Q: What surface of the target does this binder cover?

A: The target is thioredoxin from Lachnospiraceae. The binder, a nanobody, covers parts of two helices, the neighbouring loops and an exposed strand edge, a mix of polar and hydrophobic surface. Structures here are computed rather than measured, as is every verdict on whether binding rises, falls or holds.

Q: These are the starting sequences, each numbered sequentially rather than by an antibody scheme.

Target: MKKRITDADYQEEVLNCPLPVLVEFFASWCPKCAMMEHTLDEIAAGHEDRLHVVQIEIEESPSLASAFDIQTVPTFVLFQNGTPIAAAAGMLSKGTLLEMLSIL

Binder: QVQLVEYGGGSVQAGGYLRLSCVASGSISRFSEMGWYRQAPGKERELVASISSNGRPNYADSVKGRFTISRDNAKNTVYLQMNSLKPEDTAVYYCAAFQISGGFRSYWGQGTQVTVSS

How does asparagine in place of the binder's Ser32, in CDR1, affect recognition?

A: Predicted recognition suffers greatly. Serine hydrogen-bonds to the backbone of target Ala67 and rests against Phe68. Asparagine keeps this and also bonds to the Phe68 backbone, but binder Tyr37 and Asn58 lose their hydrogen bonds to the target. The larger side chain may unsettle the wider fit.

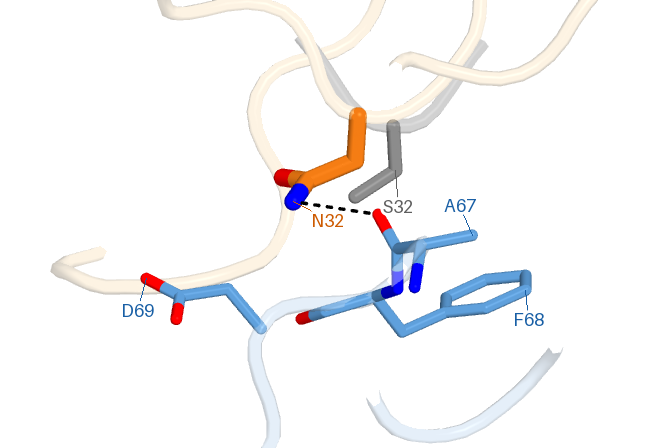
Asparagine (orange) replaces Ser32 (gray) beside target Ala67, Phe68 and Asp69 (blue). Dashes in these pictures mark polar contacts in a single prediction; the discussion ignores those that don't recur across predictions.

Q: Does the mutant with aspartate in place of Asn58, in CDR2, bind better or worse?

A: Far worse in the prediction, with no reliable pose. Asparagine hydrogen-bonds to target Gln11 and lies against Leu15. Aspartate has a similar shape, but cannot donate a hydrogen bond and brings a charge that probably sits badly beside leucine.

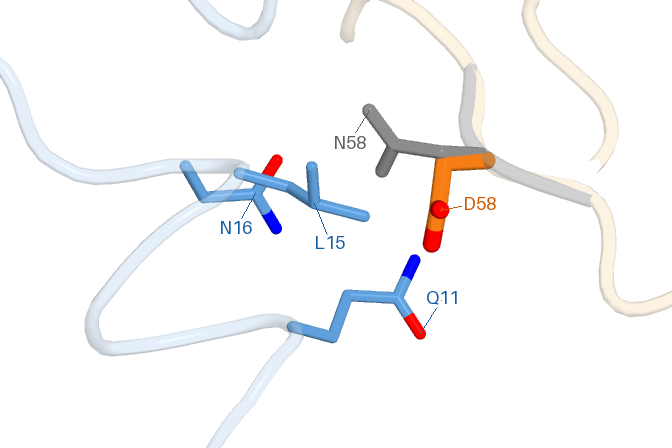
Aspartate in place of Asn58, overlaid on the earlier pose, with target Gln11, Leu15 and Asn16.

Q: Would leucine in place of Ser101, in CDR3, compromise the hold?

A: Yes, severely, as modelled. Serine touches target Asp69 and hydrogen-bonds to its backbone, while the mutant has no convincing placement. A purely hydrocarbon side chain seems ill suited to this acidic spot.

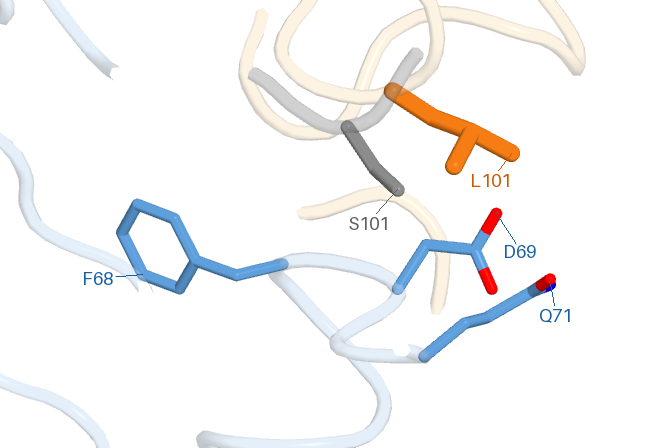
Leucine in place of Ser101, with target Phe68, Asp69 and Gln71.

Q: Help me understand the effect of methionine in place of Phe104, also in CDR3.

A: Computed recognition falls sharply. The phenyl ring lies along target Pro84, Ile85, Ala86 and Ala87, and methionine no longer reaches Ala87. A flexible chain presumably covers this strand less well than a broad, flat ring.

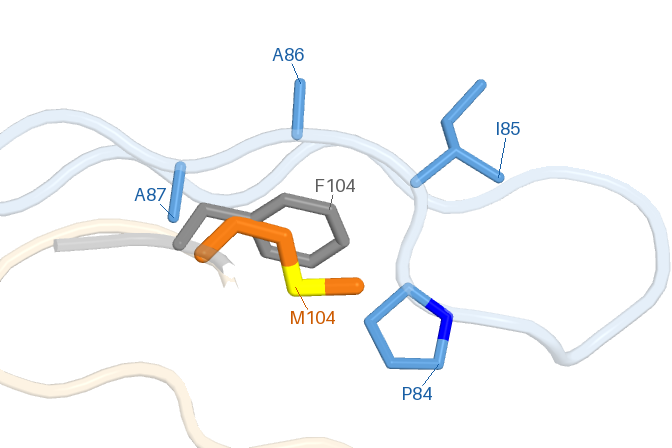
Methionine in place of Phe104, with target Pro84, Ile85, Ala86 and Ala87.

Q: Is alanine in place of Phe104 better or worse?

A: Predicted binding drops steeply. No dependable pose emerges, and a methyl group could hardly span the stretch from target Pro84 to Ala87. Together with methionine, this suggests that the ring is an anchor.

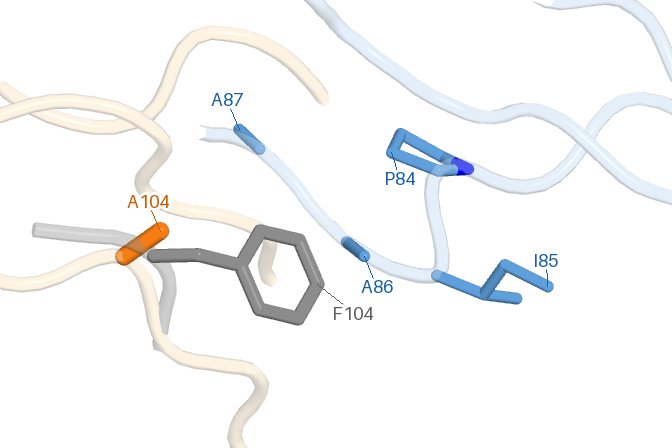
Alanine in place of Phe104, overlaid on the earlier pose, with target Pro84 through Ala87.

Q: Would tyrosine in place of Pro57, in CDR2, loosen the hold?

A: Unlikely; the modelled hold tightens, making this the best design so far. Proline only grazes target Gln11, and tyrosine has no lasting contact. Elsewhere, binder Glu33 meets target Phe68, binder Glu44 bonds to Asn81, and binder Leu47 moves from Gly82 to Leu15, while binder Tyr37 and Ser53 lose their bonds to Thr83 and Ala67. Removing proline may let the loop settle differently, but the contacts give no direct explanation.

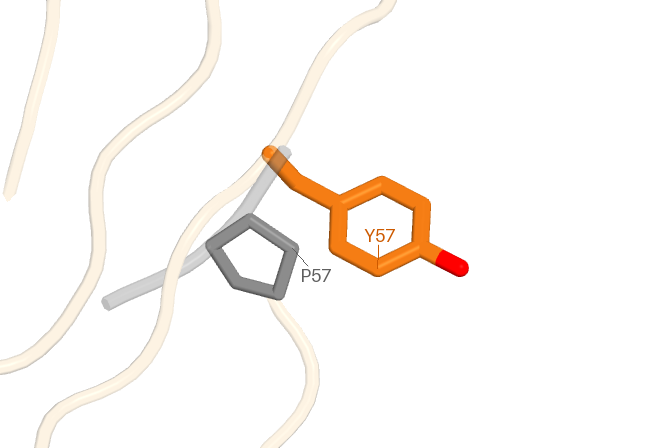
Tyrosine in place of Pro57, with no target residue near enough to draw.

Q: With Tyr57 kept, what does leucine in place of Ser52, in CDR2, do to recognition?

A: Predicted recognition suffers. Both side chains touch target Ala67, so the extra bulk finds no new partner. Neighbouring hydrogen bonds rearrange, binder Glu33 leaves target Phe68, and binder Arg56 leaves Leu64. Losing a polar group here may be part of the cost.

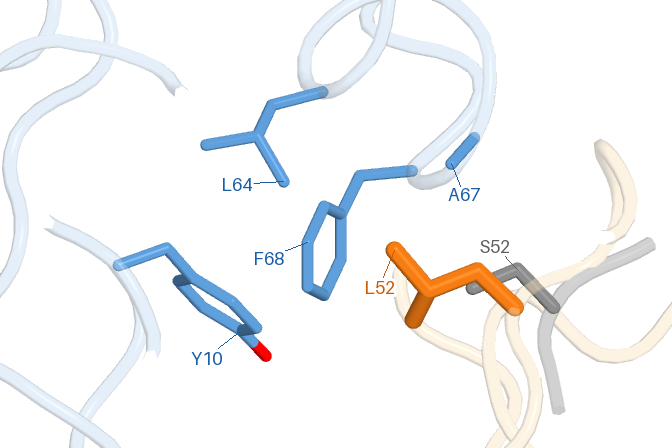
Leucine in place of Ser52, with target Tyr10, Leu64, Ala67 and Phe68.

Q: Is glutamine in place of Glu33, in CDR1, better or worse than the best design so far?

A: Better; predicted binding improves, and the swap is kept. Glutamine still rests on target Phe68 and adds a hydrogen bond to the Ala67 backbone. Its amide can donate to a carbonyl, which glutamate cannot, and a neutral group probably suits the aromatic neighbour. Binder Asn58 also regains its bond to target Gln11.

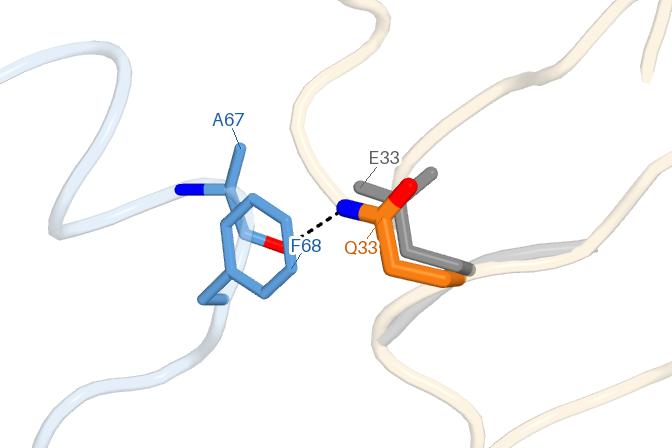
Glutamine in place of Glu33, with target Ala67 and Phe68.

Q: Building on Tyr57 and Gln33, would glycine in place of Asn54, in CDR2, compromise the hold?

A: Yes, the expected loss is large. Asparagine hydrogen-bonds to target Ser66 and the Ser63 backbone while nestling against Ser66 and Ala67. Glycine merely brushes Ala67, and binder Gln33 loses its contacts too. The amide appears to fasten CDR2 to this helix.

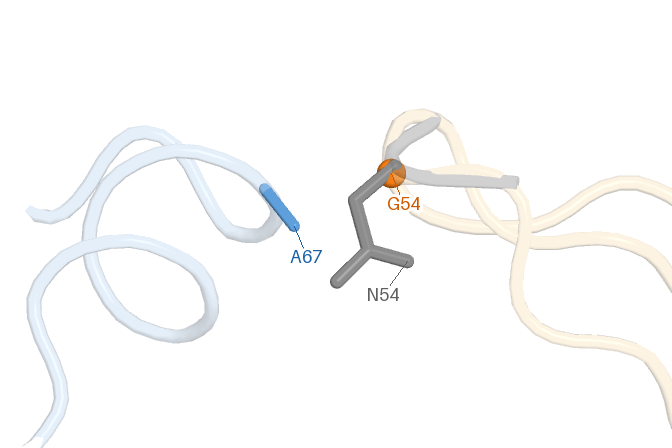
Glycine in place of Asn54 near target Ala67, with the earlier binder overlaid on the new pose.

Q: How does tryptophan in place of Ser52 affect recognition?

A: It suffers badly in the prediction. Serine touches only target Ala67, whereas tryptophan also reaches Tyr10 and Phe68. However, binder Gln33, Tyr37 and Asn54 lose hydrogen bonds to target Ala67, Gly82 and Ser66, respectively. The big ring may win its contacts by displacing its neighbours.

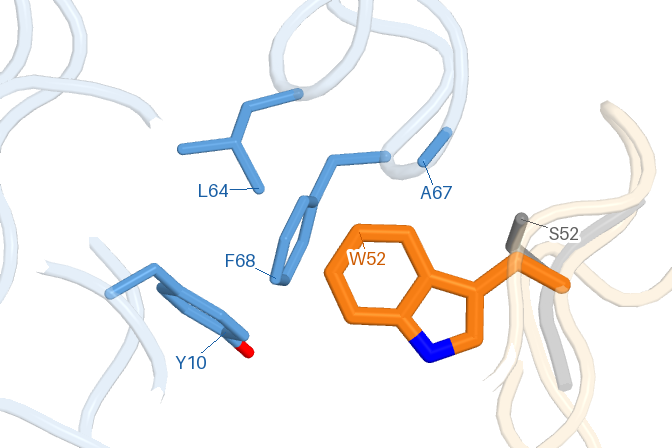
Tryptophan in place of Ser52, with target Tyr10, Leu64, Ala67 and Phe68.

Q: And tyrosine in place of Ser52: better or worse?

A: Neither; predicted binding is about the same, so serine stays. Tyrosine reaches the same target residues as tryptophan but also hydrogen-bonds to Tyr10, and the bonds from binder Tyr37 and Asn54 survive. The new contacts may just offset the losses, which include the bond from binder Gln33 to target Ala67.

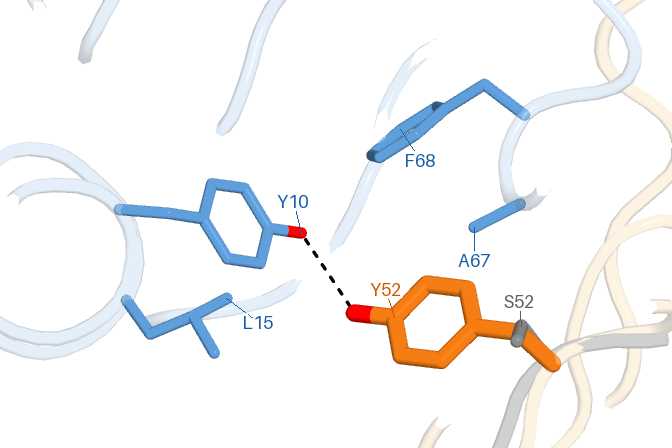
Tyrosine in place of Ser52, with target Tyr10, Leu15, Ala67 and Phe68.

Q: Would tyrosine in place of Asn54 weaken the hold?

A: Yes, greatly, by the computation. Tyrosine leans on target Ser66 but gives up the hydrogen bonds to Ser63 and Ser66 and the contact with Ala67. As with glycine, the likely problem is the missing compact amide, for which bulk is no substitute.

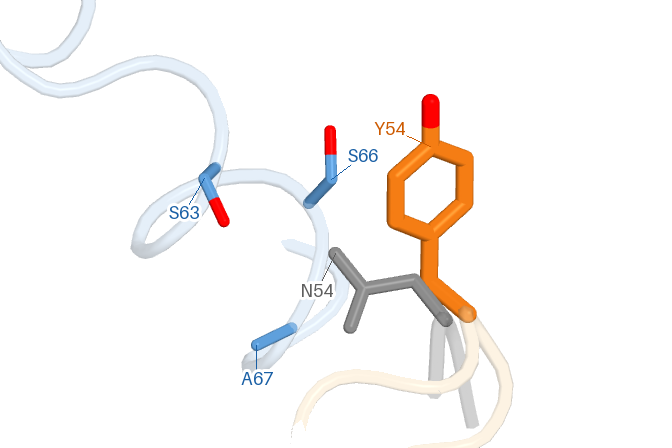
Tyrosine in place of Asn54, with target Ser63, Ser66 and Ala67.

Q: What is the effect of leucine in place of Ser32?

A: Modelled recognition declines. Serine at this stage simply touches target Phe68. Leucine adds Pro84, but the binder shifts, and its Gln33 abandons target Ala67 and Phe68 for the Gly82 backbone. Like asparagine, leucine seems too large for the existing fit.

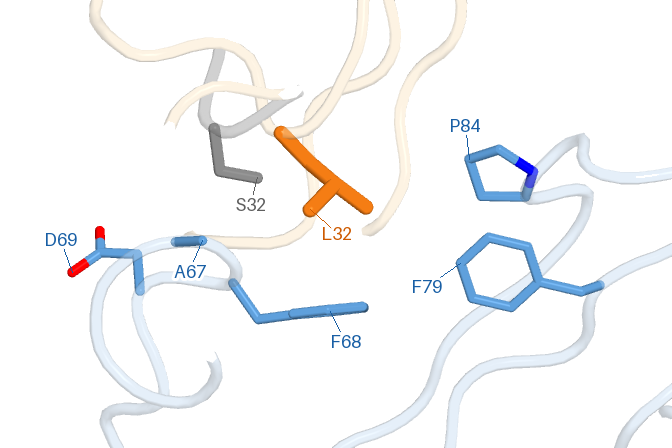
Leucine in place of Ser32, with target Ala67, Phe68, Asp69, Phe79 and Pro84.

Q: Does arginine in place of Ser101 bind better or worse?

A: Neither, according to the prediction, and the swap is not kept. Arginine trades serine's backbone hydrogen bond for a salt bridge with target Asp69 and also touches Gln71. Set beside leucine, this suggests that a larger residue is acceptable if it offers Asp69 a polar partner.

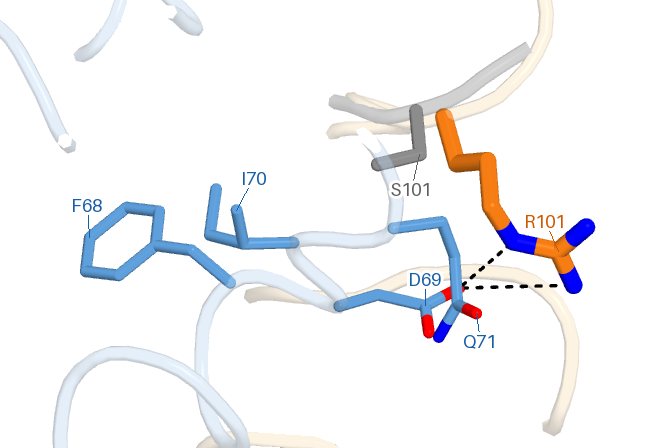
Arginine in place of Ser101, with target Phe68, Asp69, Ile70 and Gln71.

Q: Would isoleucine in place of Phe98, in CDR3, compromise the hold?

A: Yes, the predicted hold weakens. Phenylalanine covers target Thr83 and Pro84, while the shorter, branched isoleucine keeps only Pro84. Binder Tyr37 and Ser101 also lose their bonds to the target backbone, and new contacts elsewhere apparently do not compensate.

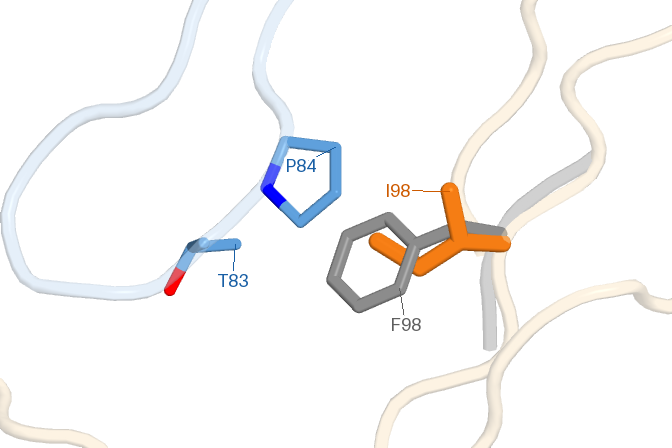
Isoleucine in place of Phe98, with target Thr83 and Pro84.

Q: How does tyrosine in place of Phe98 affect recognition?

A: Computed recognition suffers heavily. The ring still covers target Thr83 and Pro84. Binder Ser101 loses its bond to the Asp69 backbone and binder Ile100 gains Ala87, but both also happen with isoleucine, so the contacts do not explain the size of the drop. Perhaps the hydroxyl is buried without a partner.

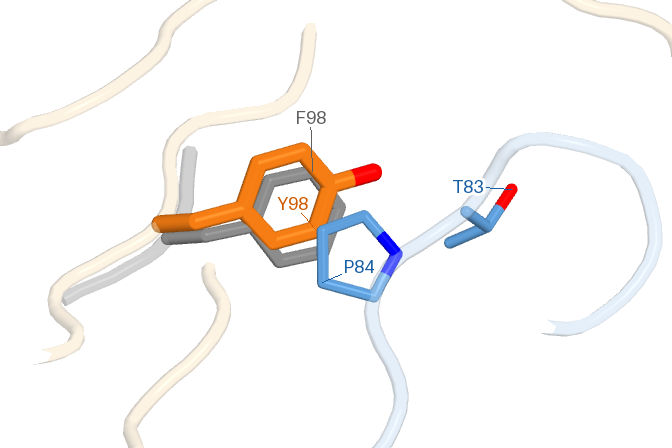
Tyrosine in place of Phe98, with target Thr83 and Pro84.

Q: Is aspartate in place of Ser52 better or worse?

A: Neither; expected binding is about level, and serine stays. Aspartate likewise touches target Ala67. Binder Gln33 moves to target Gly82 and Pro84, while binder Ser32 takes over bonding to the Ala67 backbone. This position seems to tolerate a hydroxyl or carboxylate better than the greasier leucine or tryptophan.

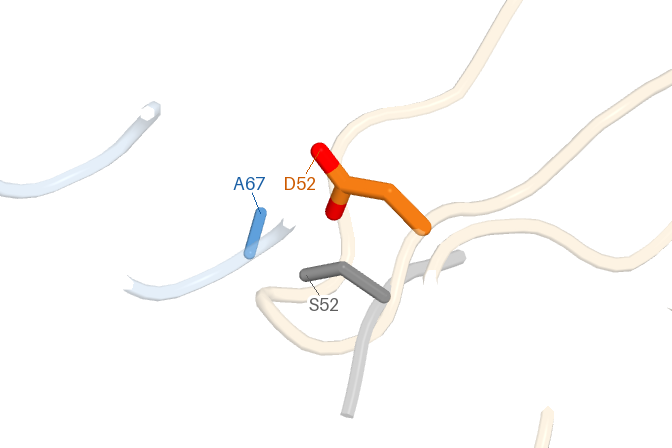
Aspartate in place of Ser52, with target Ala67.

Q: Which design is best overall?

A: The one with tyrosine in place of Pro57 and glutamine in place of Glu33, predicted to bind far better than the start, with a confidently modelled interface.

Its sequence: QVQLVEYGGGSVQAGGYLRLSCVASGSISRFSQMGWYRQAPGKERELVASISSNGRYNYADSVKGRFTISRDNAKNTVYLQMNSLKPEDTAVYYCAAFQISGGFRSYWGQGTQVTVSS

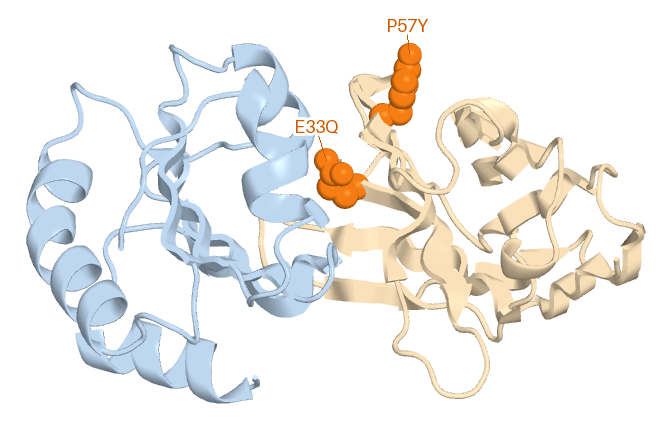
The final complex, with the target pale blue, the binder pale orange and the swapped side chains as orange spheres.

Q: What does this target want from a binder?

A: Along the target's Thr83 to Ala87 stretch, the predictions favor phenylalanine at binder positions 98 and 104. On its helices, they favor neutral amides: binder Gln33 at the Ala67 backbone, Asn54 at Ser63 and Ser66, and Asn58 at Gln11. Binder Ile100 against target Phe68, Val77 and Pro84, and the salt bridge from binder Arg56 to target Asp7, also contribute contacts, though neither position was varied.

In the binder, the predictions further favor a small residue at 32, tyrosine over proline at 57, serine, tyrosine or aspartate at 52, and serine or arginine at 101, facing target Asp69. They argue against acids at 33 and 58, leucine at 32, 52 or 101, tryptophan at 52, and giving up the amide at 54 or either phenylalanine, even for something as similar as tyrosine at 98.